Client: My target is a single-stranded DNA-binding protein from Crocinitomicaceae. What site does my 76-residue minibinder cover?

Target: MNTVHNSVNLIGRTGINPVIRTFTNGVKLAKFSLATNETIFDPNGKTIKTQWHNLVAWGKKAELIEKYVKKGQMIAVEGKLINKVLTDLNGKKSKLTQIQVDEILLINQQLKHA

Starting binder: ERYILTGEARRELDEFQDLLDDIMEDFDIDPNSPSLDRKFERALRRAMRFFAKNFPEETGLTPAEIFNFVVDLAAQ

Co-folded model of the target and the binder:
């Protein structure tokens, strides 16, 4: 469980199949993407805004992702933001944002009407 | 469960997390990079030293189990 100071909760659909690296002692590292949608209402009508998030996971969570997370799967995640500033050879700075997954739930059952 | 760790131990976990962040960044760029093995080995050694120092009564864990445990501690 993440602290209140750095906690992210997302529900969305995965993009491509996860990319996995397995290290020599068996620890896994996984990367995948998650799309979240927001509906925007304005005078010209309704627009759906999609944001893509970079998710990474270590160890047992990476194993679960490898086994169960396929393209288009709806999942819920809890994690923390990891922000890094990259500096290139010319001194130009850029940002990389990833979400390190702490908890994951697959939403793969048909939802019932309320 | 949560663990209560001293200020030095918390700082060591923060430094460990920085190393994990570096690895995850490199992985995003090239998941097959040979340098990831070297960075992972440094992270693993750091996790094992941290675990031995702070949890000396906990025995029987494999290196991978220790790594995963310390990753979870760093996230708290």
């Amino acid at each position: 469980m993440n602290t209140v100071h750095n906690s992210v909760n997302l529900i969305g659909r995965t993009g491509i199949n996860p990319v996995i690296r397995t290290f020599t002692n068996g620890v896994k590292l996984a990367k995948f993407s998650l799309a979240t949608n927001e509906t925007i209402f304005d005078p010209n009508g309704k627009t759906i805004k999609t944001q893509w998030h970079n998710l990474v996971a270590w160890g047992k969570k990476a194993e679960l992702i490898e086994k169960y997370v396929k393209k288009g799967q709806m999942i819920a995640v809890e994690g923390k933001l990891i922000n890094k500033v990259l500096t290139d050879l010319n001194g130009k700075k850029s940002k990389l944002t990833q979400i390190q997954v702490d908890e994951i739930l697959l939403i793969n059952q048909q939802l019932k009407h309320a | 469960e949560r663990y209560i760790l001293t200020g030095e131990a918390r700082r060591e976990l923060d430094e460990f997390q920085d190393l994990l962040d570096d690895i995850m960044e490199d992985f995003d760029i090239d998941p097959n990079s040979p340098s990831l093995d070297r960075k992972f080995e440094r992270a693993l050694r750091r996790a094992m030293r941290f675990f031995a120092k702070n949890f000396p009564e906990e025995t029987g864990l494999t290196p991978a189990e220790i790594f995963n445990f310390v990753v979870d501690l760093a996230a708290q």

Consultant: The site is mostly β-strands, where target residues F23, L29, V56 and W58 offer a nonpolar surface alongside the basic R21, K31 and K84. The binder meets it with three helices and a loop. All structures and binding effects here are predictions, with no measurement behind them.

Client: What does E25Y, in helix 1, do in the first round?

Consultant: Predicted affinity falls sharply. Binder E25 rests against target K84 and L86 and forms a salt bridge with the lysine. Tyrosine keeps only the L86 contact, and other helix 1 contacts with target I82, I20 and K31 disappear. The bulky, neutral ring may disturb how the helix sits.

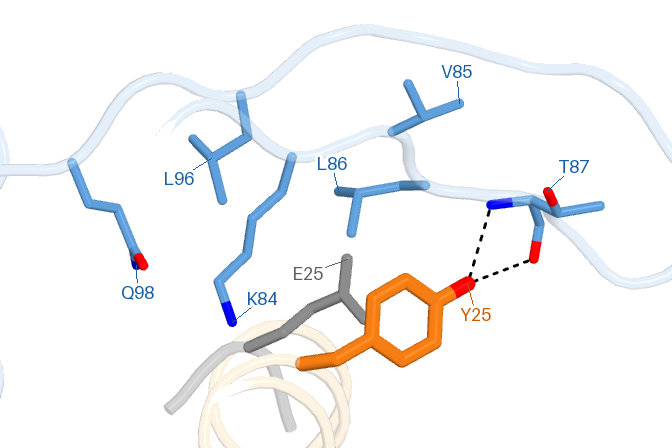
E25Y beside target K84 and L86, with the old side chain gray, the new one orange and target residues blue. The close-ups each come from a single predicted structure, whose polar contacts are dashed; the text follows the consensus of the predictions, so the two can differ.

Client: And A74L, in helix 3?

Consultant: It ranks higher and becomes the working design. Alanine only grazes target K80, while leucine also brushes target N2 and Q100. Binder A75 gains contact with target D102, although E25 loses its salt bridge. The larger side chain may help settle this end of the helix.

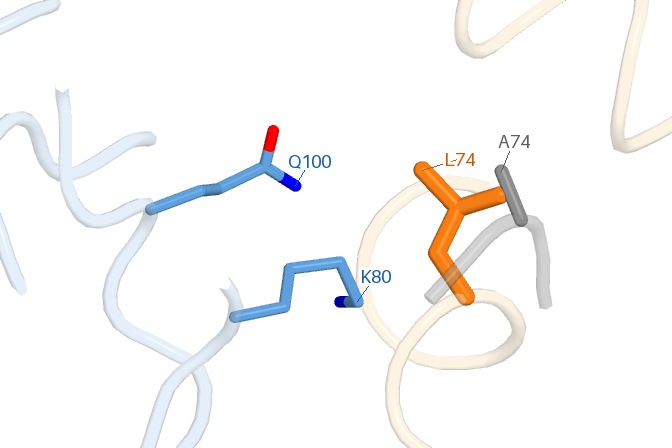
A74L with target K80 and Q100.

Client: How does M24A fare in helix 1?

Consultant: The calculation disfavors it. Methionine lies against target V56, W58 and Q100, with a backbone hydrogen bond to Q98. Alanine scarcely reaches Q98, probably leaving empty the space that the long, flexible side chain fills.

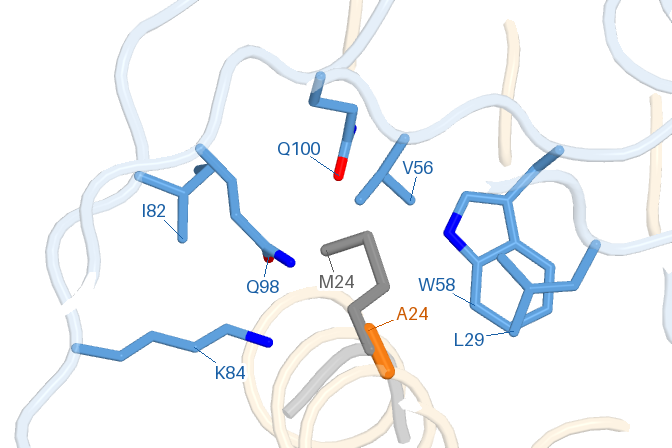
M24A with target V56, W58, Q98 and Q100.

Client: What about D21G, a turn earlier?

Consultant: It ranks far lower. Aspartate touches target I82 and K84, whereas glycine holds no lasting contact. The binder shifts, and its Q17 loses a hydrogen bond to target Q100. Both the missing charge and glycine's tendency to loosen helices could contribute.

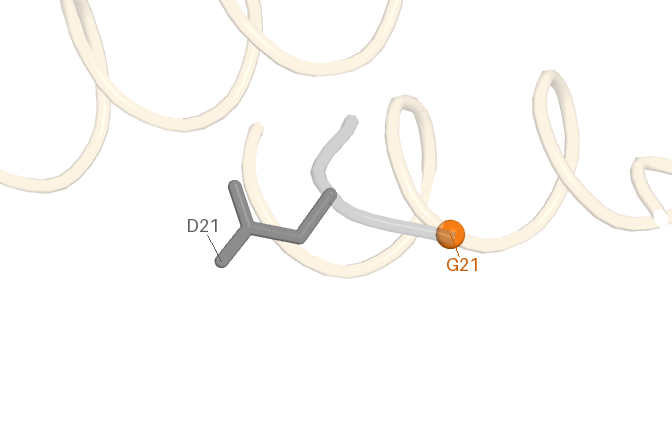
D21G, with the old binder overlaid on the new pose.

Client: Does F27W, also in helix 1, change anything?

Consultant: Predicted affinity holds about level, so F27 stays. Both rings cover target V19, R21, L29, A30 and K31, though tryptophan misses I20. Binder D28 gains polar contacts while D21 and P31 lose some packing, so the changes may cancel.

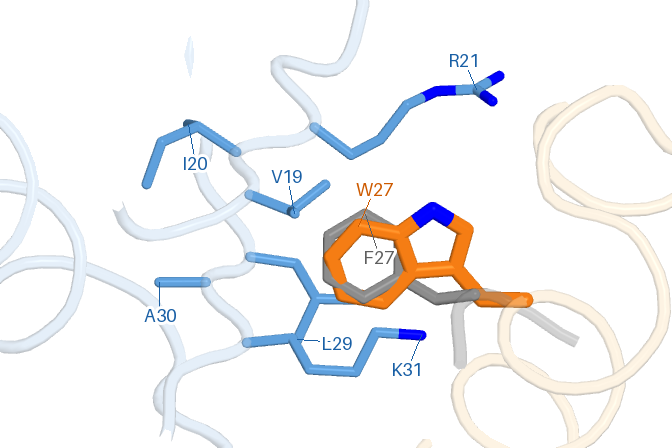
F27W among target V19, I20, R21, L29, A30 and K31.

Client: Back at position 21, what comes of D21N?

Consultant: It is predicted to destabilize the complex greatly. Where aspartate sits against target I82 and K84, asparagine leaves the binder without a reliable placement. The two are nearly the same size, which suggests that negative charge matters here.

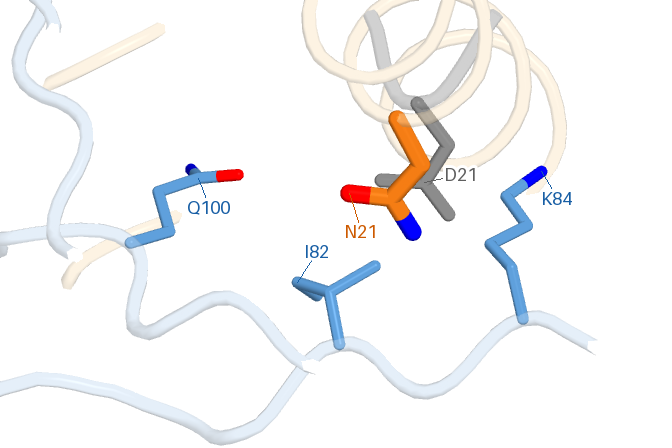
D21N overlaid on the earlier pose, with target I82, K84 and Q100.

Client: And A75H, at the end of helix 3?

Consultant: This mutation ranks much lower. Alanine fits against target D102, but with histidine the binding arrangement is uncertain. The ring may be too large for that spot.

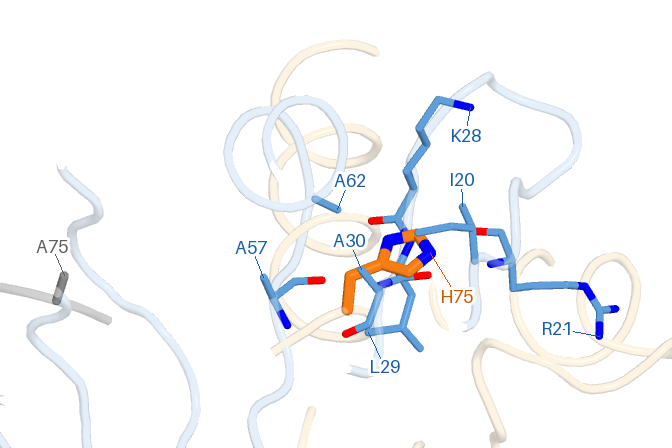
A75H overlaid on the earlier pose, with target residues including I20, R21 and L29.

Client: What happens with F51H, in helix 2?

Consultant: Predicted affinity drops steeply. Binder F51 has no consistent contact with the target, yet the variant cannot be placed with confidence. Contacts don't explain this; perhaps phenylalanine supports the binder's own fold.

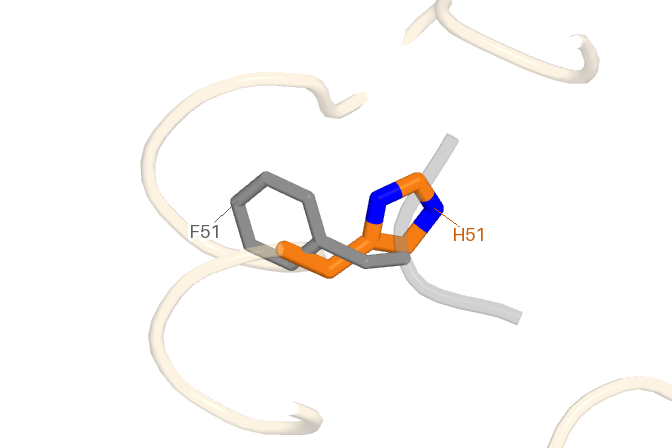
F51H overlaid on the earlier pose.

Client: And L36I, in the same helix?

Consultant: The ranking hardly moves, and leucine stays. Both isomers lie against target R21 and F23, so either shape seems to serve. Binder S33 gains a backbone hydrogen bond to target R21 without evident benefit.

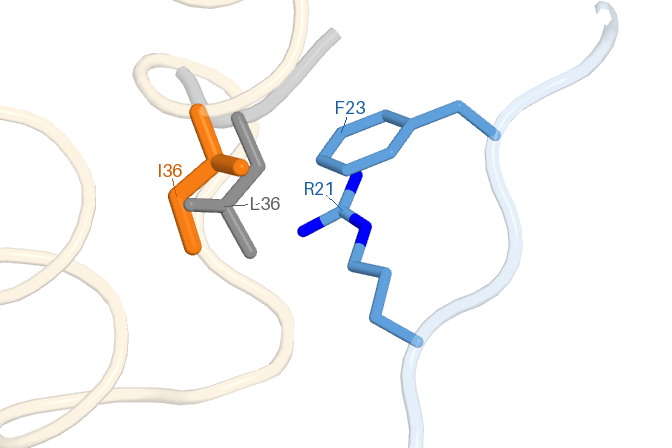
L36I with target R21 and F23.

Client: How does A75V compare?

Consultant: It is strongly disfavored by the calculation. Alanine's fit against target D102 gives way to an unresolved pose. Together with histidine, this suggests little spare room, and valine also suits helices less well.

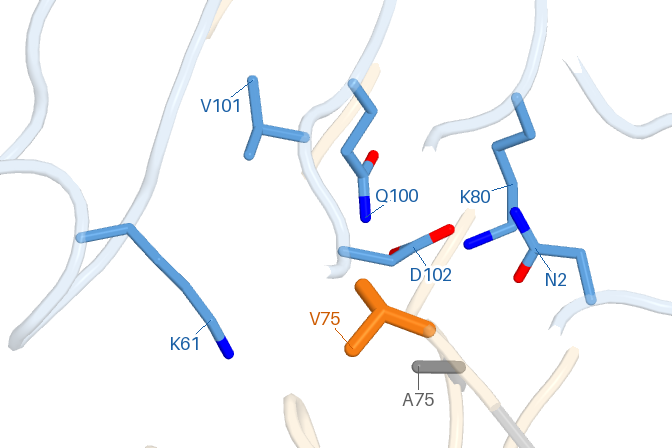
A75V overlaid on the earlier pose, with target N2, K80 and D102.

Client: What does V71G do in helix 3?

Consultant: It ranks far below the working design. Valine leans on target W58, and with glycine no convincing pose emerges. Removing the side chain probably costs both nonpolar packing and helix stability.

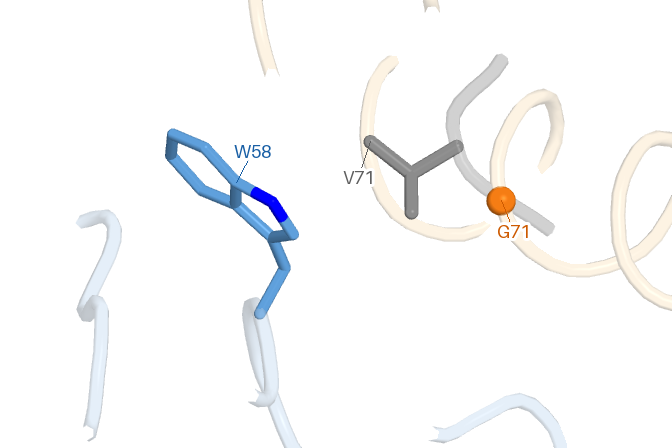
V71G overlaid on the earlier pose, with target W58.

Client: What about the round with D28Y, in helix 1?

Consultant: Predicted affinity rises, making A74L+D28Y the working design. Tyrosine keeps the backbone hydrogen bond to target K31 and the contact with target L96, but gives up aspartate's packing and salt bridge with K31 and its hydrogen bond to target N54. Binder E25 regains its salt bridge to target K84 as binder D21 loses touch with that lysine. The ring may suit the nonpolar L96 better, though the contacts explain the gain only partly.

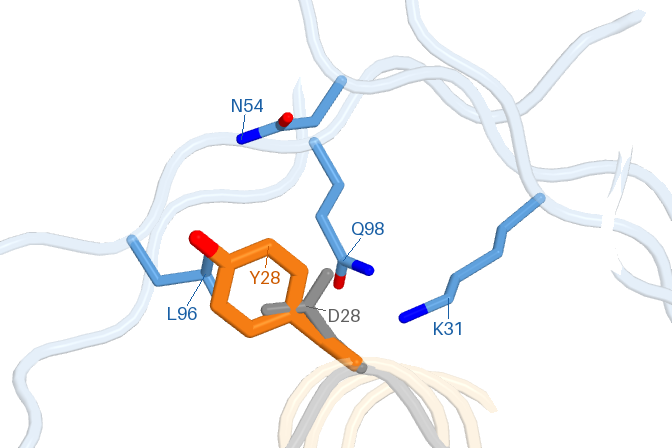
D28Y with target K31, N54, L96 and Q98.

Client: From there, how does D72N do in helix 3?

Consultant: The calculation has no real preference, so D72 remains. Aspartate only skims target K61, and asparagine makes no steady contact. This charge appears to contribute little.

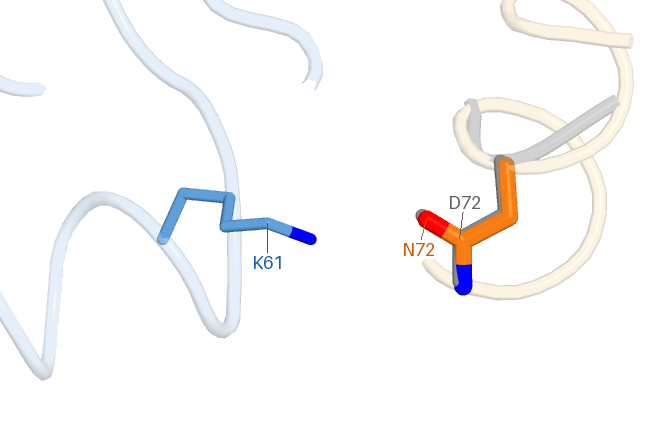
D72N with target K61.

Client: And P63G, early in that helix?

Consultant: It ranks about the same and is not kept. Proline and glycine each just brush target N25, so the rigid ring seems dispensable.

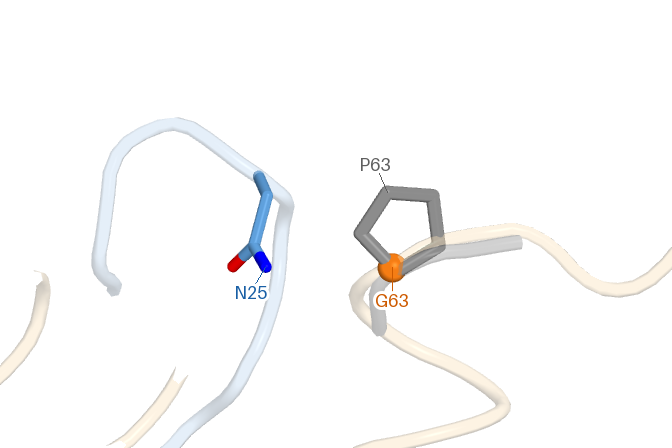
P63G with target N25.

Client: What about adding a charge to helix 3 with N68D?

Consultant: Predicted stability is essentially unchanged, and N68 stays. Faint contacts move from target V27 and G59 to G59 and K60. Binder A75 gains a backbone hydrogen bond with target N2, perhaps offset by losses between binder M24 and target Q98, and binder A64 and target N25.

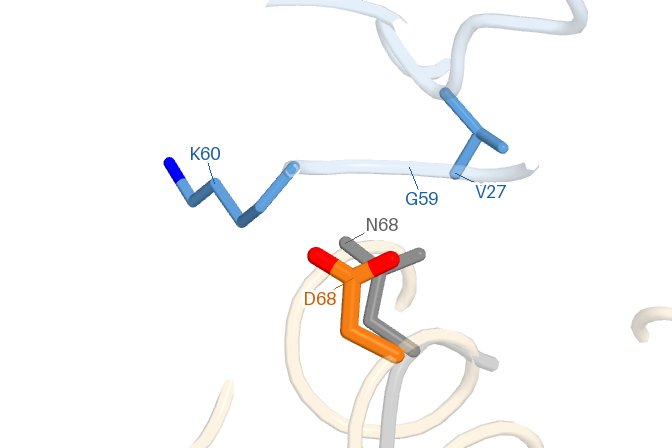
N68D with target V27, G59 and K60.

Client: How does L36I fare now that Y28 is present?

Consultant: Again it ranks about level and is left out. Isoleucine meets target R21 and F23, just as leucine does.

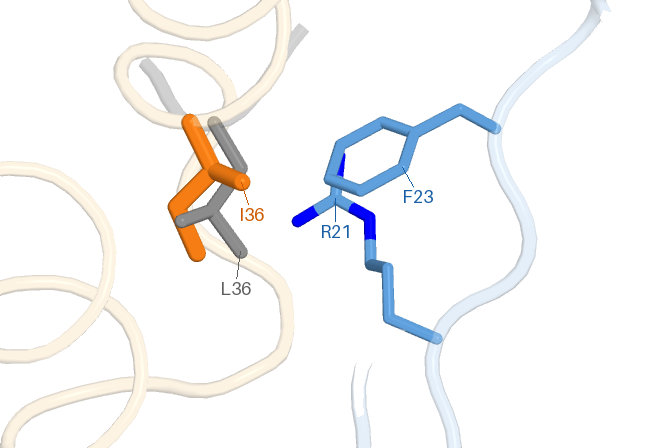
L36I beside target R21 and F23.

Client: And P63S?

Consultant: Predicted affinity barely changes, so proline remains. Serine turns a glancing contact with target N25 into a hydrogen bond, which may be worth little more than the bonds to water it replaces.

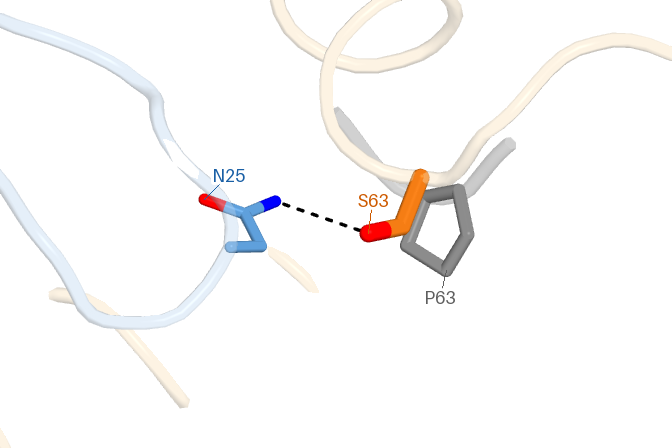
P63S with target N25.

Client: What does D21E do?

Consultant: It is neither favored nor disfavored, and D21 stays. Glutamate keeps the contact with target I82 and reaches target K84 for a salt bridge, while binder E25 loses its own, apparently an even trade. Set against glycine and asparagine, this supports a need for an acid here.

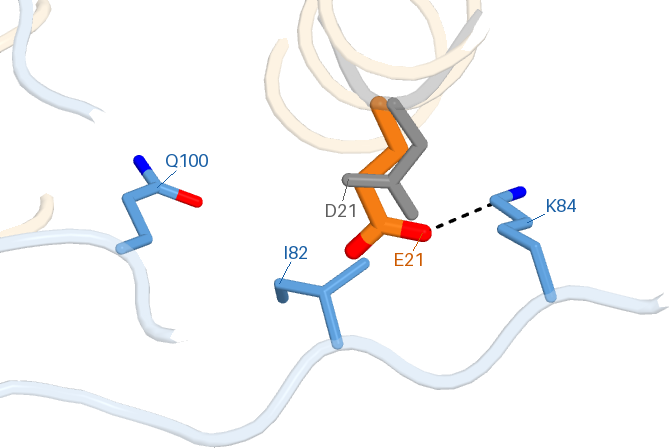
D21E with target I82, K84 and Q100.

Client: Which design is best overall?

Consultant: A74L+D28Y, which ranks far above the start and has a confidently predicted interface.

Its sequence: ERYILTGEARRELDEFQDLLDDIMEDFYIDPNSPSLDRKFERALRRAMRFFAKNFPEETGLTPAEIFNFVVDLLAQ

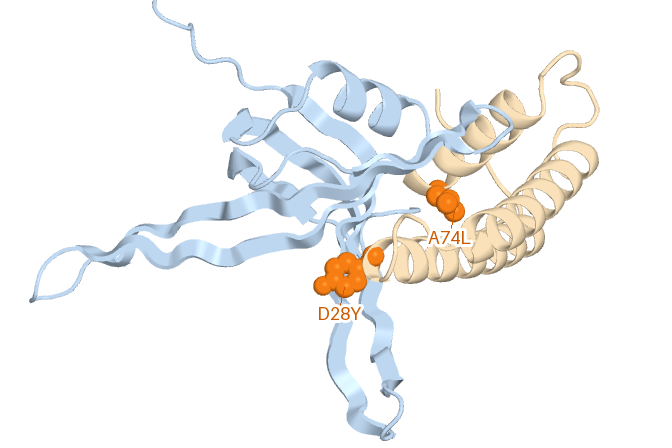
The final complex, with the target pale blue, the binder pale orange and the A74L+D28Y side chains as orange spheres.

Client: So what does this target want from a binder?

Consultant: The predictions favor a nonpolar center. A long side chain at binder position 24 covers target V56 and W58, and an aromatic one at 27 spans target V19, L29 and K31. Leucine or isoleucine at binder 36 meets target R21 and F23. Binder L20, I23, F40 and F67 also surround target W58, though no mutation tests them.

Around that center, they favor acids at binder 21 and 25 near target K84, tyrosine at 28, leucine at 74 and a small alanine at 75. Binder positions 63, 68 and 72 tolerate the changes tried, and an extra hydrogen bond or salt bridge need not raise predicted affinity. The calculation argues against trimming binder M24, placing glycine at 21 or 71, neutralizing 21, putting tyrosine at 25, enlarging 75, or swapping F51 for histidine, even though it lies off the interface.